The surface this nanobody covers is a mixed one, where helices, strands and loops bring greasy side chains together with acidic and basic ones. It belongs to the Phage-Barnase-EndoU-ColicinE5/D-RelE like nuclease 2 domain-containing protein from Candidatus Bathyarchaeota archaeon; the chain shown may be one domain of it. Structures and binding outcomes alike are computed, not measured: each mutant is judged from its modelled complex. Numbering runs sequentially along each chain.

Target sequence: MEGCDEFTVSDNVVKHVFKRHRDWVNMIGLRSVEDVKTFMMDVLKRPDEVYRDNFNGNIRYFLRRISDDYWLCVITVGSEARTAYLINQKKYSRYRVARWL

Starting nanobody: QVQLQESGGGLVQPGGSLRLSCAASGRISRNYLMSWFRQAPGKEREFVATALGSGDRAFYADSVQGRFTVSRDNAKNTVYLQMNSLKPEDTAVYYCAIVLIGPDMSYEKYWGQGTQVTVSS

Structure prediction before any mutation:
């Protein structure tokens, strides 16, 4: 089941991540579109946690824990990735209560 | 404030194996990442692998997936890179890096001096 999912991470989404969320990309040291796409796809295929949005069930949050208090969160609509950003423990706790099913 | 000491590089034939080590000393925050990068002559430094989280999770560049394994010993603040099925393309100086993650996602990055890996027949 895992690794057989049909996810899409487009070049445009990766460019959005470079433009809007490059702090985590720079932190890890990923410099190419291919490396960012590969990392995002790995999170989607082998997440630590997955949640659905409580207002829009087509939105899912795929989490990979990167350190004790930080997760990388990849967000999909259907099977298409739309963005990826870091969340800290405070934001994680808030989302568990207010945003995720 | 953090020093990194790499070891384990050398000359190996294609298909061979090497194990690199990187020990971190100094002041290390609760949240950190330890990663491997490499730089071949005339090329930019490129990402190889990172050890993620508190578990045995890791992330690899496509070019090394399935051949390299990163692990860490948190008690020693040490990361390892097991390199199997080595190819001439893997020839590079391998660098260890540590990223200390602070409040509001601020971070500091520290680099080791590098260790040469040469894969030649």
């Amino acid at each position: 089941m895992e690794g057989c999912d049909e996810f899409t991470v487009s070049d445009n989404v990766v460019k959005h991540v470079f433009k809007r969320h490059r702090d985590w990309v720079n932190m890890i040291g990923l410099r190419s579109v291919e490396d960012v796409k590969t990392f995002m796809m790995d999170v989607l295929k082998r997440p630590d946690e997955v949640y659905r949005d409580n207002f829009n069930g087509n939105i899912r949050y795929f989490l990979r824990r990167i350190s004790d208090d930080y997760w990388l969160c990849v967000i999909t609509v259907g099977s298409e990735a739309r963005t990826a950003y870091l969340i800290n423990q405070k934001k994680y706790s808030r989302y568990r209560v207010a945003r995720w099913l | 404030q953090v020093q990194l000491q790499e070891s384990g590089g050398g000359l190996v034939q294609p298909g061979g194996s090497l194990r690199l080590s990187c020990a971190a000393s100094g002041r290390i925050s609760r949240n950190y990442l330890m990663s491997w990068f490499r730089q071949a002559p005339g090329k930019e430094r490129e990402f190889v692998a990172t050890a993620l989280g508190s578990g045995d999770r890791a992330f690899y560049a496509d070019s090394v997936q399935g051949r390299f394994t990163v692990s860490r010993d948190n008690a020693k603040n040490t990361v390892y890179l097991q390199m199997n099925s080595l190819k001439p393309e893997d020839t590079a100086v391998y660098y260890c890096a540590i990223v200390l993650i602070g409040p509001d996602m601020s971070y500091e990055k520290y680099w080791g001096q590098g260790t040469q890996v040469t894969v030649s027949s």

At the target's center lie M27, I28 and I66, flanked by F39, Y70 and L86. D68 and D69 form an acidic edge; R46, R64 and R65 supply positive charge. In the starting model, the binder's CDR1 reaches I66 and the acidic edge, its CDR2 runs along R64 and I66, and its CDR3 covers M27, Y70 and L86. Each mutant below is compared with the parent, the best design so far.

## R57T/I101V/Y107H

In the parent, R57 (CDR2) forms a salt bridge with target D48 and hydrogen-bonds to the backbone of R46. In CDR3, I101 packs against M27 and Y70, and Y107 against M27. Together, the three substitutions are predicted to produce much looser binding than the parent, which is retained. The model settles on no reliable pose, so no new contacts can be read. Losing the charge at 57 may contribute, but the substitutions cannot be separated.

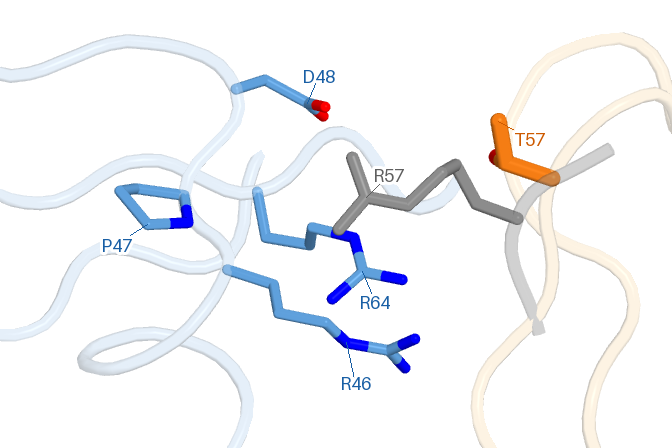
R57T, with the old side chain in gray, the new one in orange and target residues R46, P47, D48 and R64 in blue. In every panel, a dashed line is a polar contact in that particular model; a bond that most other predictions lack is treated as absent in the text.

## L33I/L52D/Y107R

L33 (CDR1) packs on target I66, L52 (CDR2) on R64 and I66, and Y107 on M27. For this triple mutant, the prediction is that binding deteriorates sharply versus the parent, which stays in place. Again the complex has no dependable pose. An acidic side chain at 52 probably suits greasy I66 poorly, though the result belongs to all three substitutions.

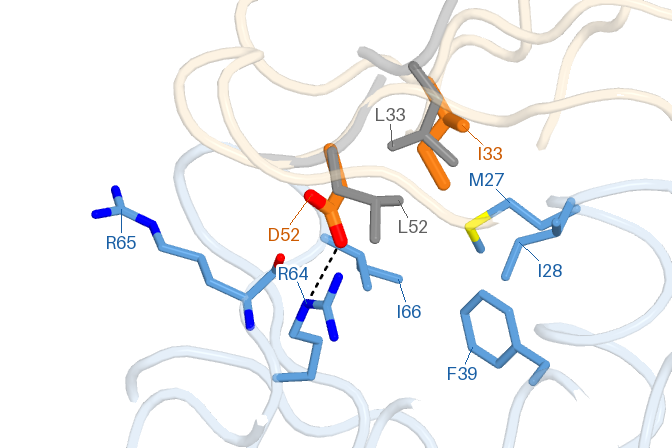
L52D and L33I, shown with target residues M27, I28, F39, R64, R65 and I66.

## Y107R

This mutant changes only Y107, whose ring lies against target M27. In this binder, the substitution is predicted to reduce binding severely, and the parent is unchanged. R107 still packs on M27, and it gains contact with D23 and a hydrogen bond to that residue's backbone. Elsewhere, the binder's E44 loses its salt bridge with target R31, D62 its hydrogen bond to T38, and K109 its hydrogen bond to the backbone of N26. The new contacts apparently do not repay the loss of an aromatic side chain.

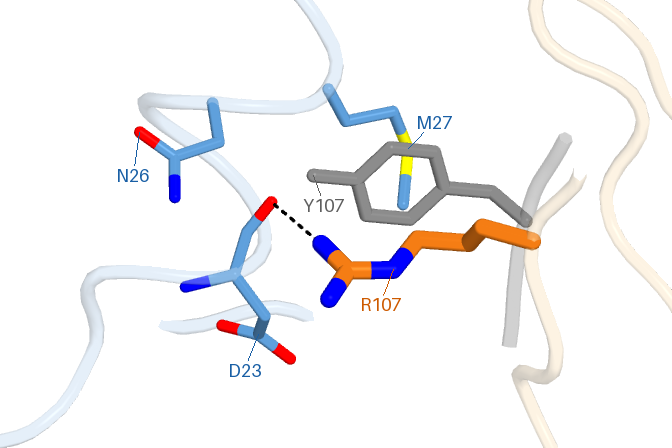
Y107R beside target residues D23, N26 and M27.

## L52F

L52 packs on target R64 and I66. L52F is worth a look because it is predicted to improve binding to the target, and the mutant becomes the parent. F52 keeps both contacts and adds F39. The larger aromatic side chain likely fills more of this greasy surface. R57 also gains a hydrogen bond to the backbone of P47, while R30 no longer packs on D69.

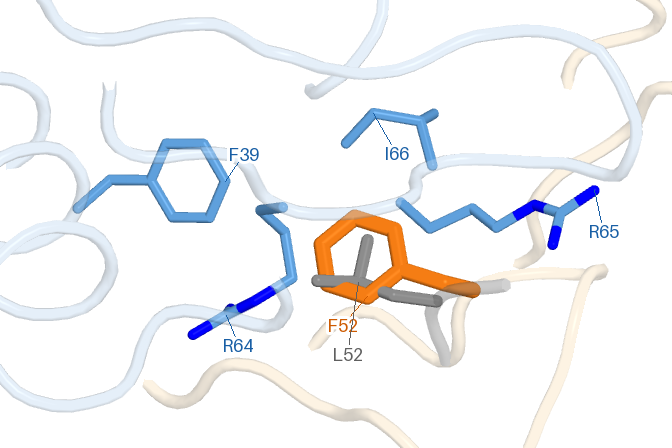
L52F against target residues F39, R64, R65 and I66.

## M105G/Y107F/K109R

All three positions are in CDR3: M105 packs on target L86, Y107 on N26 and M27, and K109 hydrogen-bonds to the backbone of N26. The takeaway for this mutant is that predicted binding holds steady, so the parent stays. F107 keeps its predecessor's packing, and R109 hydrogen-bonds to the backbone of both N26 and M27. The backbones of G105 and P103 now hydrogen-bond to Y70, while V99 loses its packing on M27. F107 retains the aromatic ring, which may explain why losing the tyrosine hydroxyl is tolerated here.

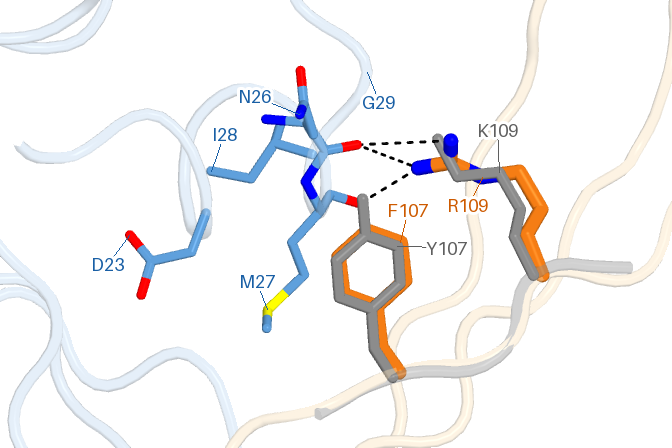
K109R and Y107F near target residues D23, N26, M27, I28 and G29.

## S54G

S54 (CDR2) packs on target R65 and S67. Compared with the parent, this substitution produces equivalent predicted binding, and the parent is kept. G54 only grazes the same area, including I66 and D68. The serine side chain is small, so removing it probably costs little.

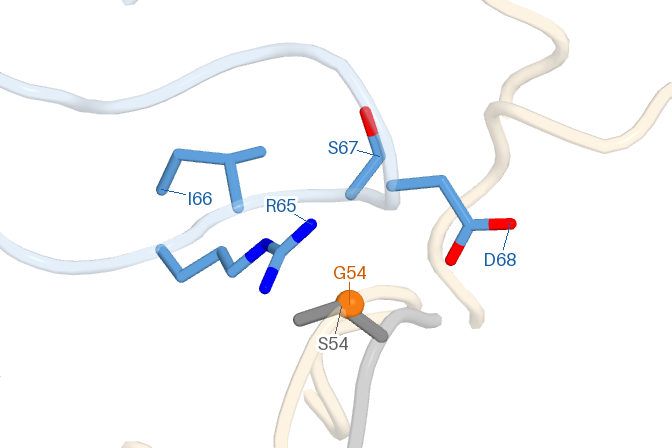
S54G beside target residues R65, I66, S67 and D68.

## L33F/K109R

L33 lies only lightly against target M27, I28 and I66, while K109 hydrogen-bonds to the backbone of N26. For this pair, binding is predicted to improve over the parent, and the double mutant takes its place. F33 packs firmly on M27 and I28, and R109 hydrogen-bonds to the backbone of both N26 and M27. A larger hydrophobic side chain at 33 plausibly helps, but this mutant alone cannot divide the gain.

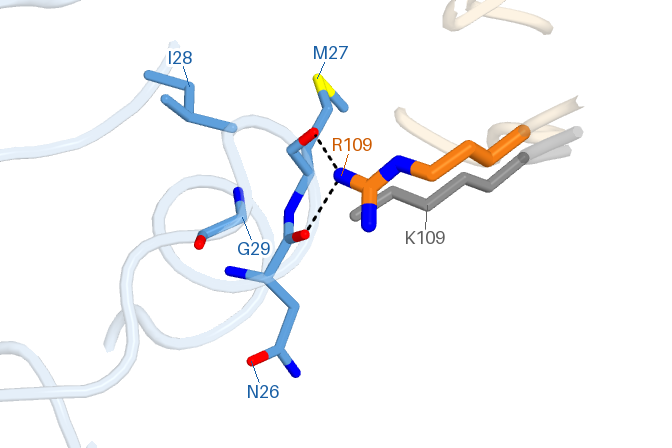
K109R near target residues N26, M27, I28 and G29.

## R57S/V99F/M105W

R57 holds the salt bridge with target D48 and contacts R46, P47 and R64. V99 lies lightly on M27, and M105 packs on L86 and I87. In this binder, the triple mutant is predicted to bind much more weakly, and the parent remains. F99 packs on M27, and W105 spreads over Y70, L86, I87 and N88, but S57 keeps only a hydrogen bond to R64. R109 also loses its hydrogen bonds to N26 and M27. More aromatic contact evidently does not rescue the combination; the short, neutral S57 may be part of the problem.

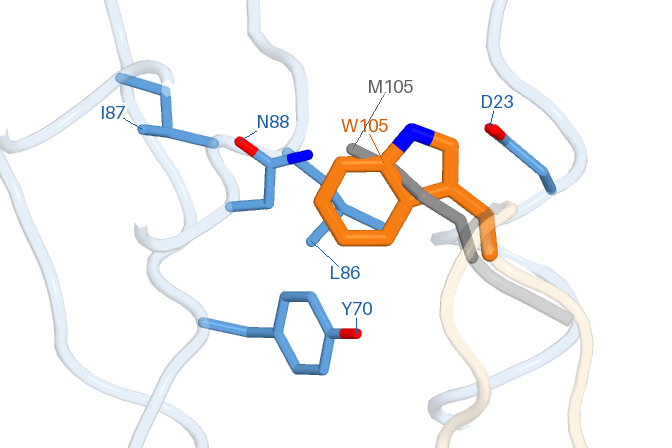
M105W with target residues D23, Y70, L86, I87 and N88.

## S54G, beside F33 and R109

The same substitution is now made in the newer parent, where S54 only skims target R65, I66, S67 and D68. It is worth a look because it is predicted not to move binding, so the parent does not change. G54 still skims R65, S67 and D68, although F52 loses its packing on R64. As before, the small side chain seems to contribute little.

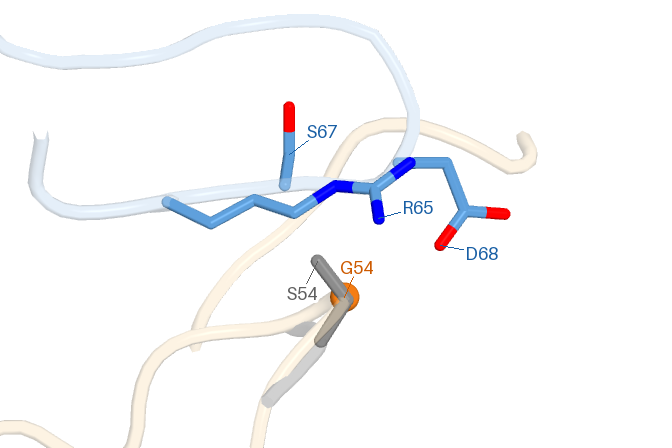
S54G in the newer parent, with target residues R65, S67 and D68.

## S54G/V99T

S54 again has only slight contact with the target, as does V99 with M27. The takeaway here is that binding is predicted to hold steady, and the parent stays. G54 has no lasting contact, T99 remains lightly against M27, and R109 loses its hydrogen bond to the backbone of N26. Valine and threonine are similar in size, which may be why the swap is tolerated.

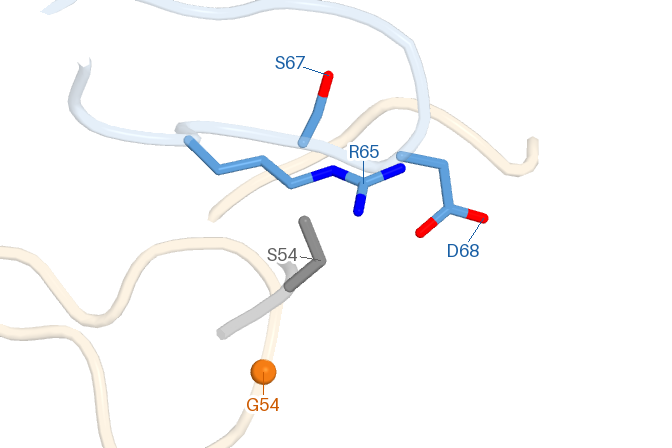
S54G from the double mutant, with target residues R65, S67 and D68.

## F33V

F33 packs on target M27 and I28. Compared with the parent, this single substitution produces looser predicted binding, so F33 is retained. V33 merely grazes I66, although V99 now packs on M27. The smaller side chain probably leaves the M27 and I28 surface less well covered.

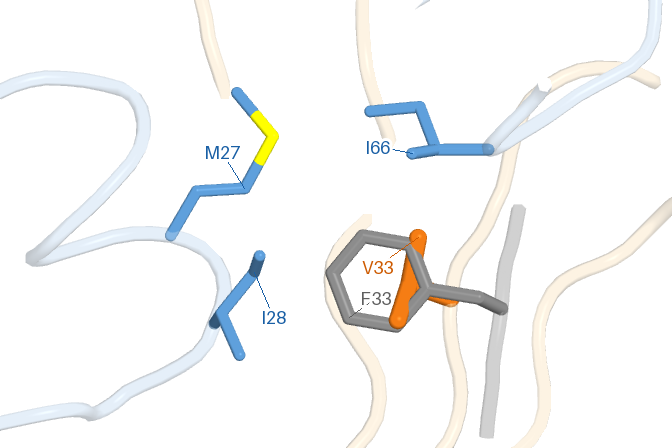
F33V near target residues M27, I28 and I66.

## N31T/S54L/R109Y

N31 (CDR1) hydrogen-bonds to target S67 and D69 and to the backbone of D68 and D69. S54 has only light contact, and R109 hydrogen-bonds to the backbone of N26 and M27. For this mutant, binding is predicted to deteriorate heavily versus the parent, which is kept. The binder shifts on the target: T31 has only light contact, L54 packs on R65, and Y109 reaches only the backbone of M27. R30 also loses its salt bridge with D68. The lost polar contacts at 31 are a likely, but not isolated, cause.

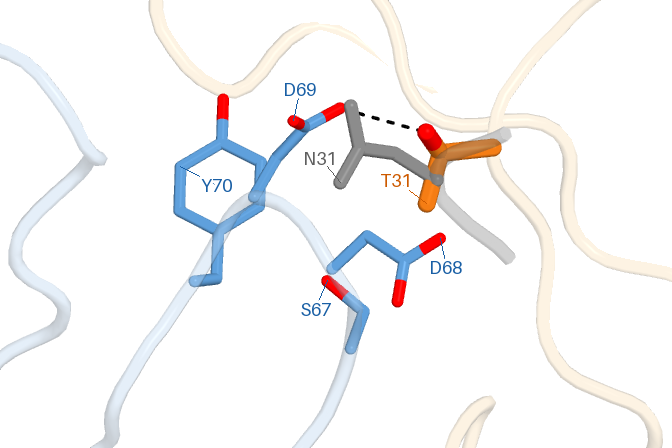
N31T beside target residues S67, D68, D69 and Y70.

## N31M/M105I/R109V

N31 and R109 make the polar contacts just described, and M105 packs on target L86 and I87. In this binder, the three substitutions together are predicted to reduce binding severely, leaving the parent in place. No trustworthy pose emerges. Neither M31 nor V109 has a side chain that can hydrogen-bond as its predecessor does, which may matter.

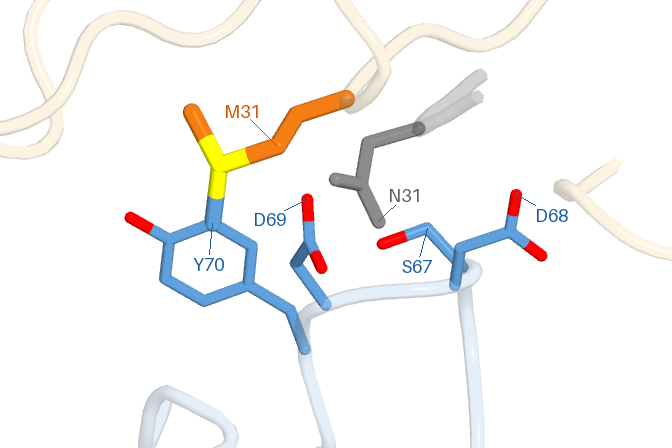
N31M facing target residues S67, D68, D69 and Y70.

## I101E/R109G

I101 packs on target M27 and Y70, and R109 hydrogen-bonds to the backbone of N26 and M27. This pair is worth a look because it is predicted to impair binding badly; the parent stands. The complex is again unresolved. A negative charge probably suits the greasy contact at 101 poorly, but R109G changes at the same time.

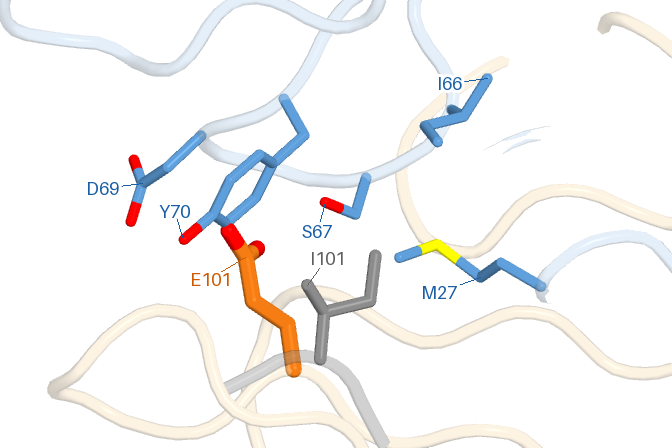
I101E laid onto the parent's pose, with target residues M27, I66, S67, D69 and Y70.

## F33L/F52L/R109T

F33 packs on target M27 and I28; F52 on I28, F39, R64 and I66. R109 hydrogen-bonds to the backbone of N26 and M27. The takeaway is that predicted binding deteriorates, and the parent is retained. L33 packs on M27 and I66, L52 loses I28, and T109 makes no steady contact. R57 gains a hydrogen bond to the backbone of R46, but R30 loses its salt bridge with D68. Smaller, non-aromatic side chains and the loss of R109 may act together.

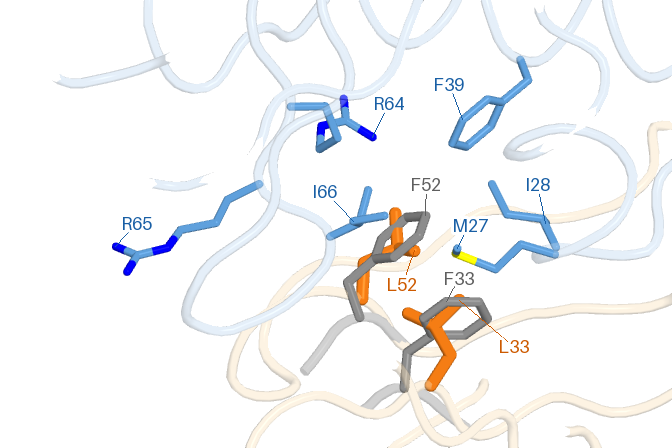
F52L and F33L around target residues M27, I28, F39, R64, R65 and I66.

## Y32N/S54G/D56G

Y32 lightly touches target I66 and S67, S54 skims R65 through D68, and D56 has no steady contact. Compared with the parent, this triple mutant produces tighter predicted binding and replaces it. N32 and G54 still make only light contacts, and G56 comes near D48 and R65. R57 loses its salt bridge with D48, but gains a hydrogen bond to the backbone of R46 and one from its own backbone to R64. S54G alone is neutral in this same parent, so the gain probably involves Y32N, D56G or the combination. The contacts do not settle which.

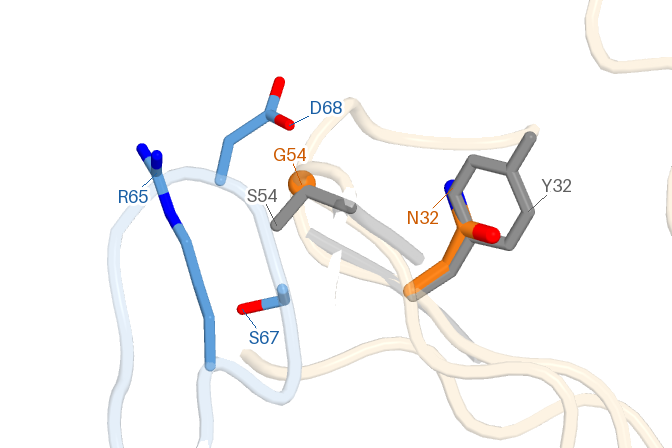
S54G and Y32N near target residues R65, S67 and D68.

This last mutant is the overall best, predicted to bind far more tightly than the starting design. It carries Y32N, L33F, L52F, S54G, D56G and K109R.

Final nanobody: QVQLQESGGGLVQPGGSLRLSCAASGRISRNNFMSWFRQAPGKEREFVATAFGGGGRAFYADSVQGRFTVSRDNAKNTVYLQMNSLKPEDTAVYYCAIVLIGPDMSYERYWGQGTQVTVSS

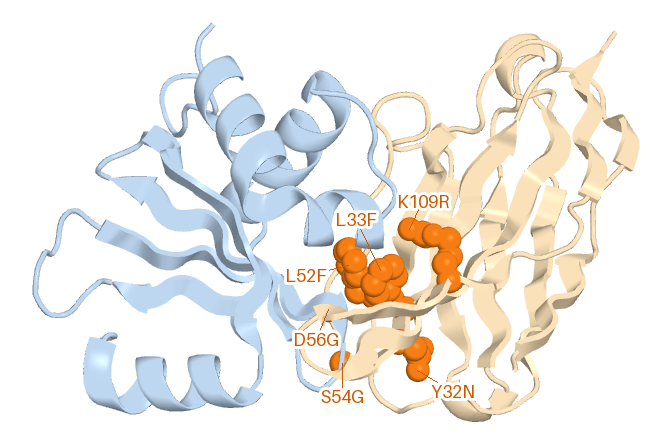
The whole final complex, with the target in pale blue, the binder in pale orange and the side chains that differ from the start as orange spheres.

## What this target wants from a binder

The predictions favor large aromatic side chains over the target's greasy center. F52 has the clearest support, since L52F helps on its own. F33 is supported by the loss in F33V. At 107, an aromatic side chain is the safer choice: phenylalanine is tolerated in a combination, while arginine alone is costly. I101 is best kept hydrophobic, though its substitutions are tested only in combinations.

Around that center, the predictions favor polar reach. N31 serves S67 and the acidic edge, and a long basic side chain at 109 serves the backbone of N26 and M27; the evidence at both comes from combinations. R57 also appears worth keeping, although its salt bridge with D48 is not indispensable.

Position 54 tolerates glycine, so it is a poor place to seek large gains. Added contact at 99 or 105 is no guarantee of better binding, and the separate roles of N32 and G56 remain open. Above all, the predictions advise against placing charge on the greasy center or trimming the side chains that cover it.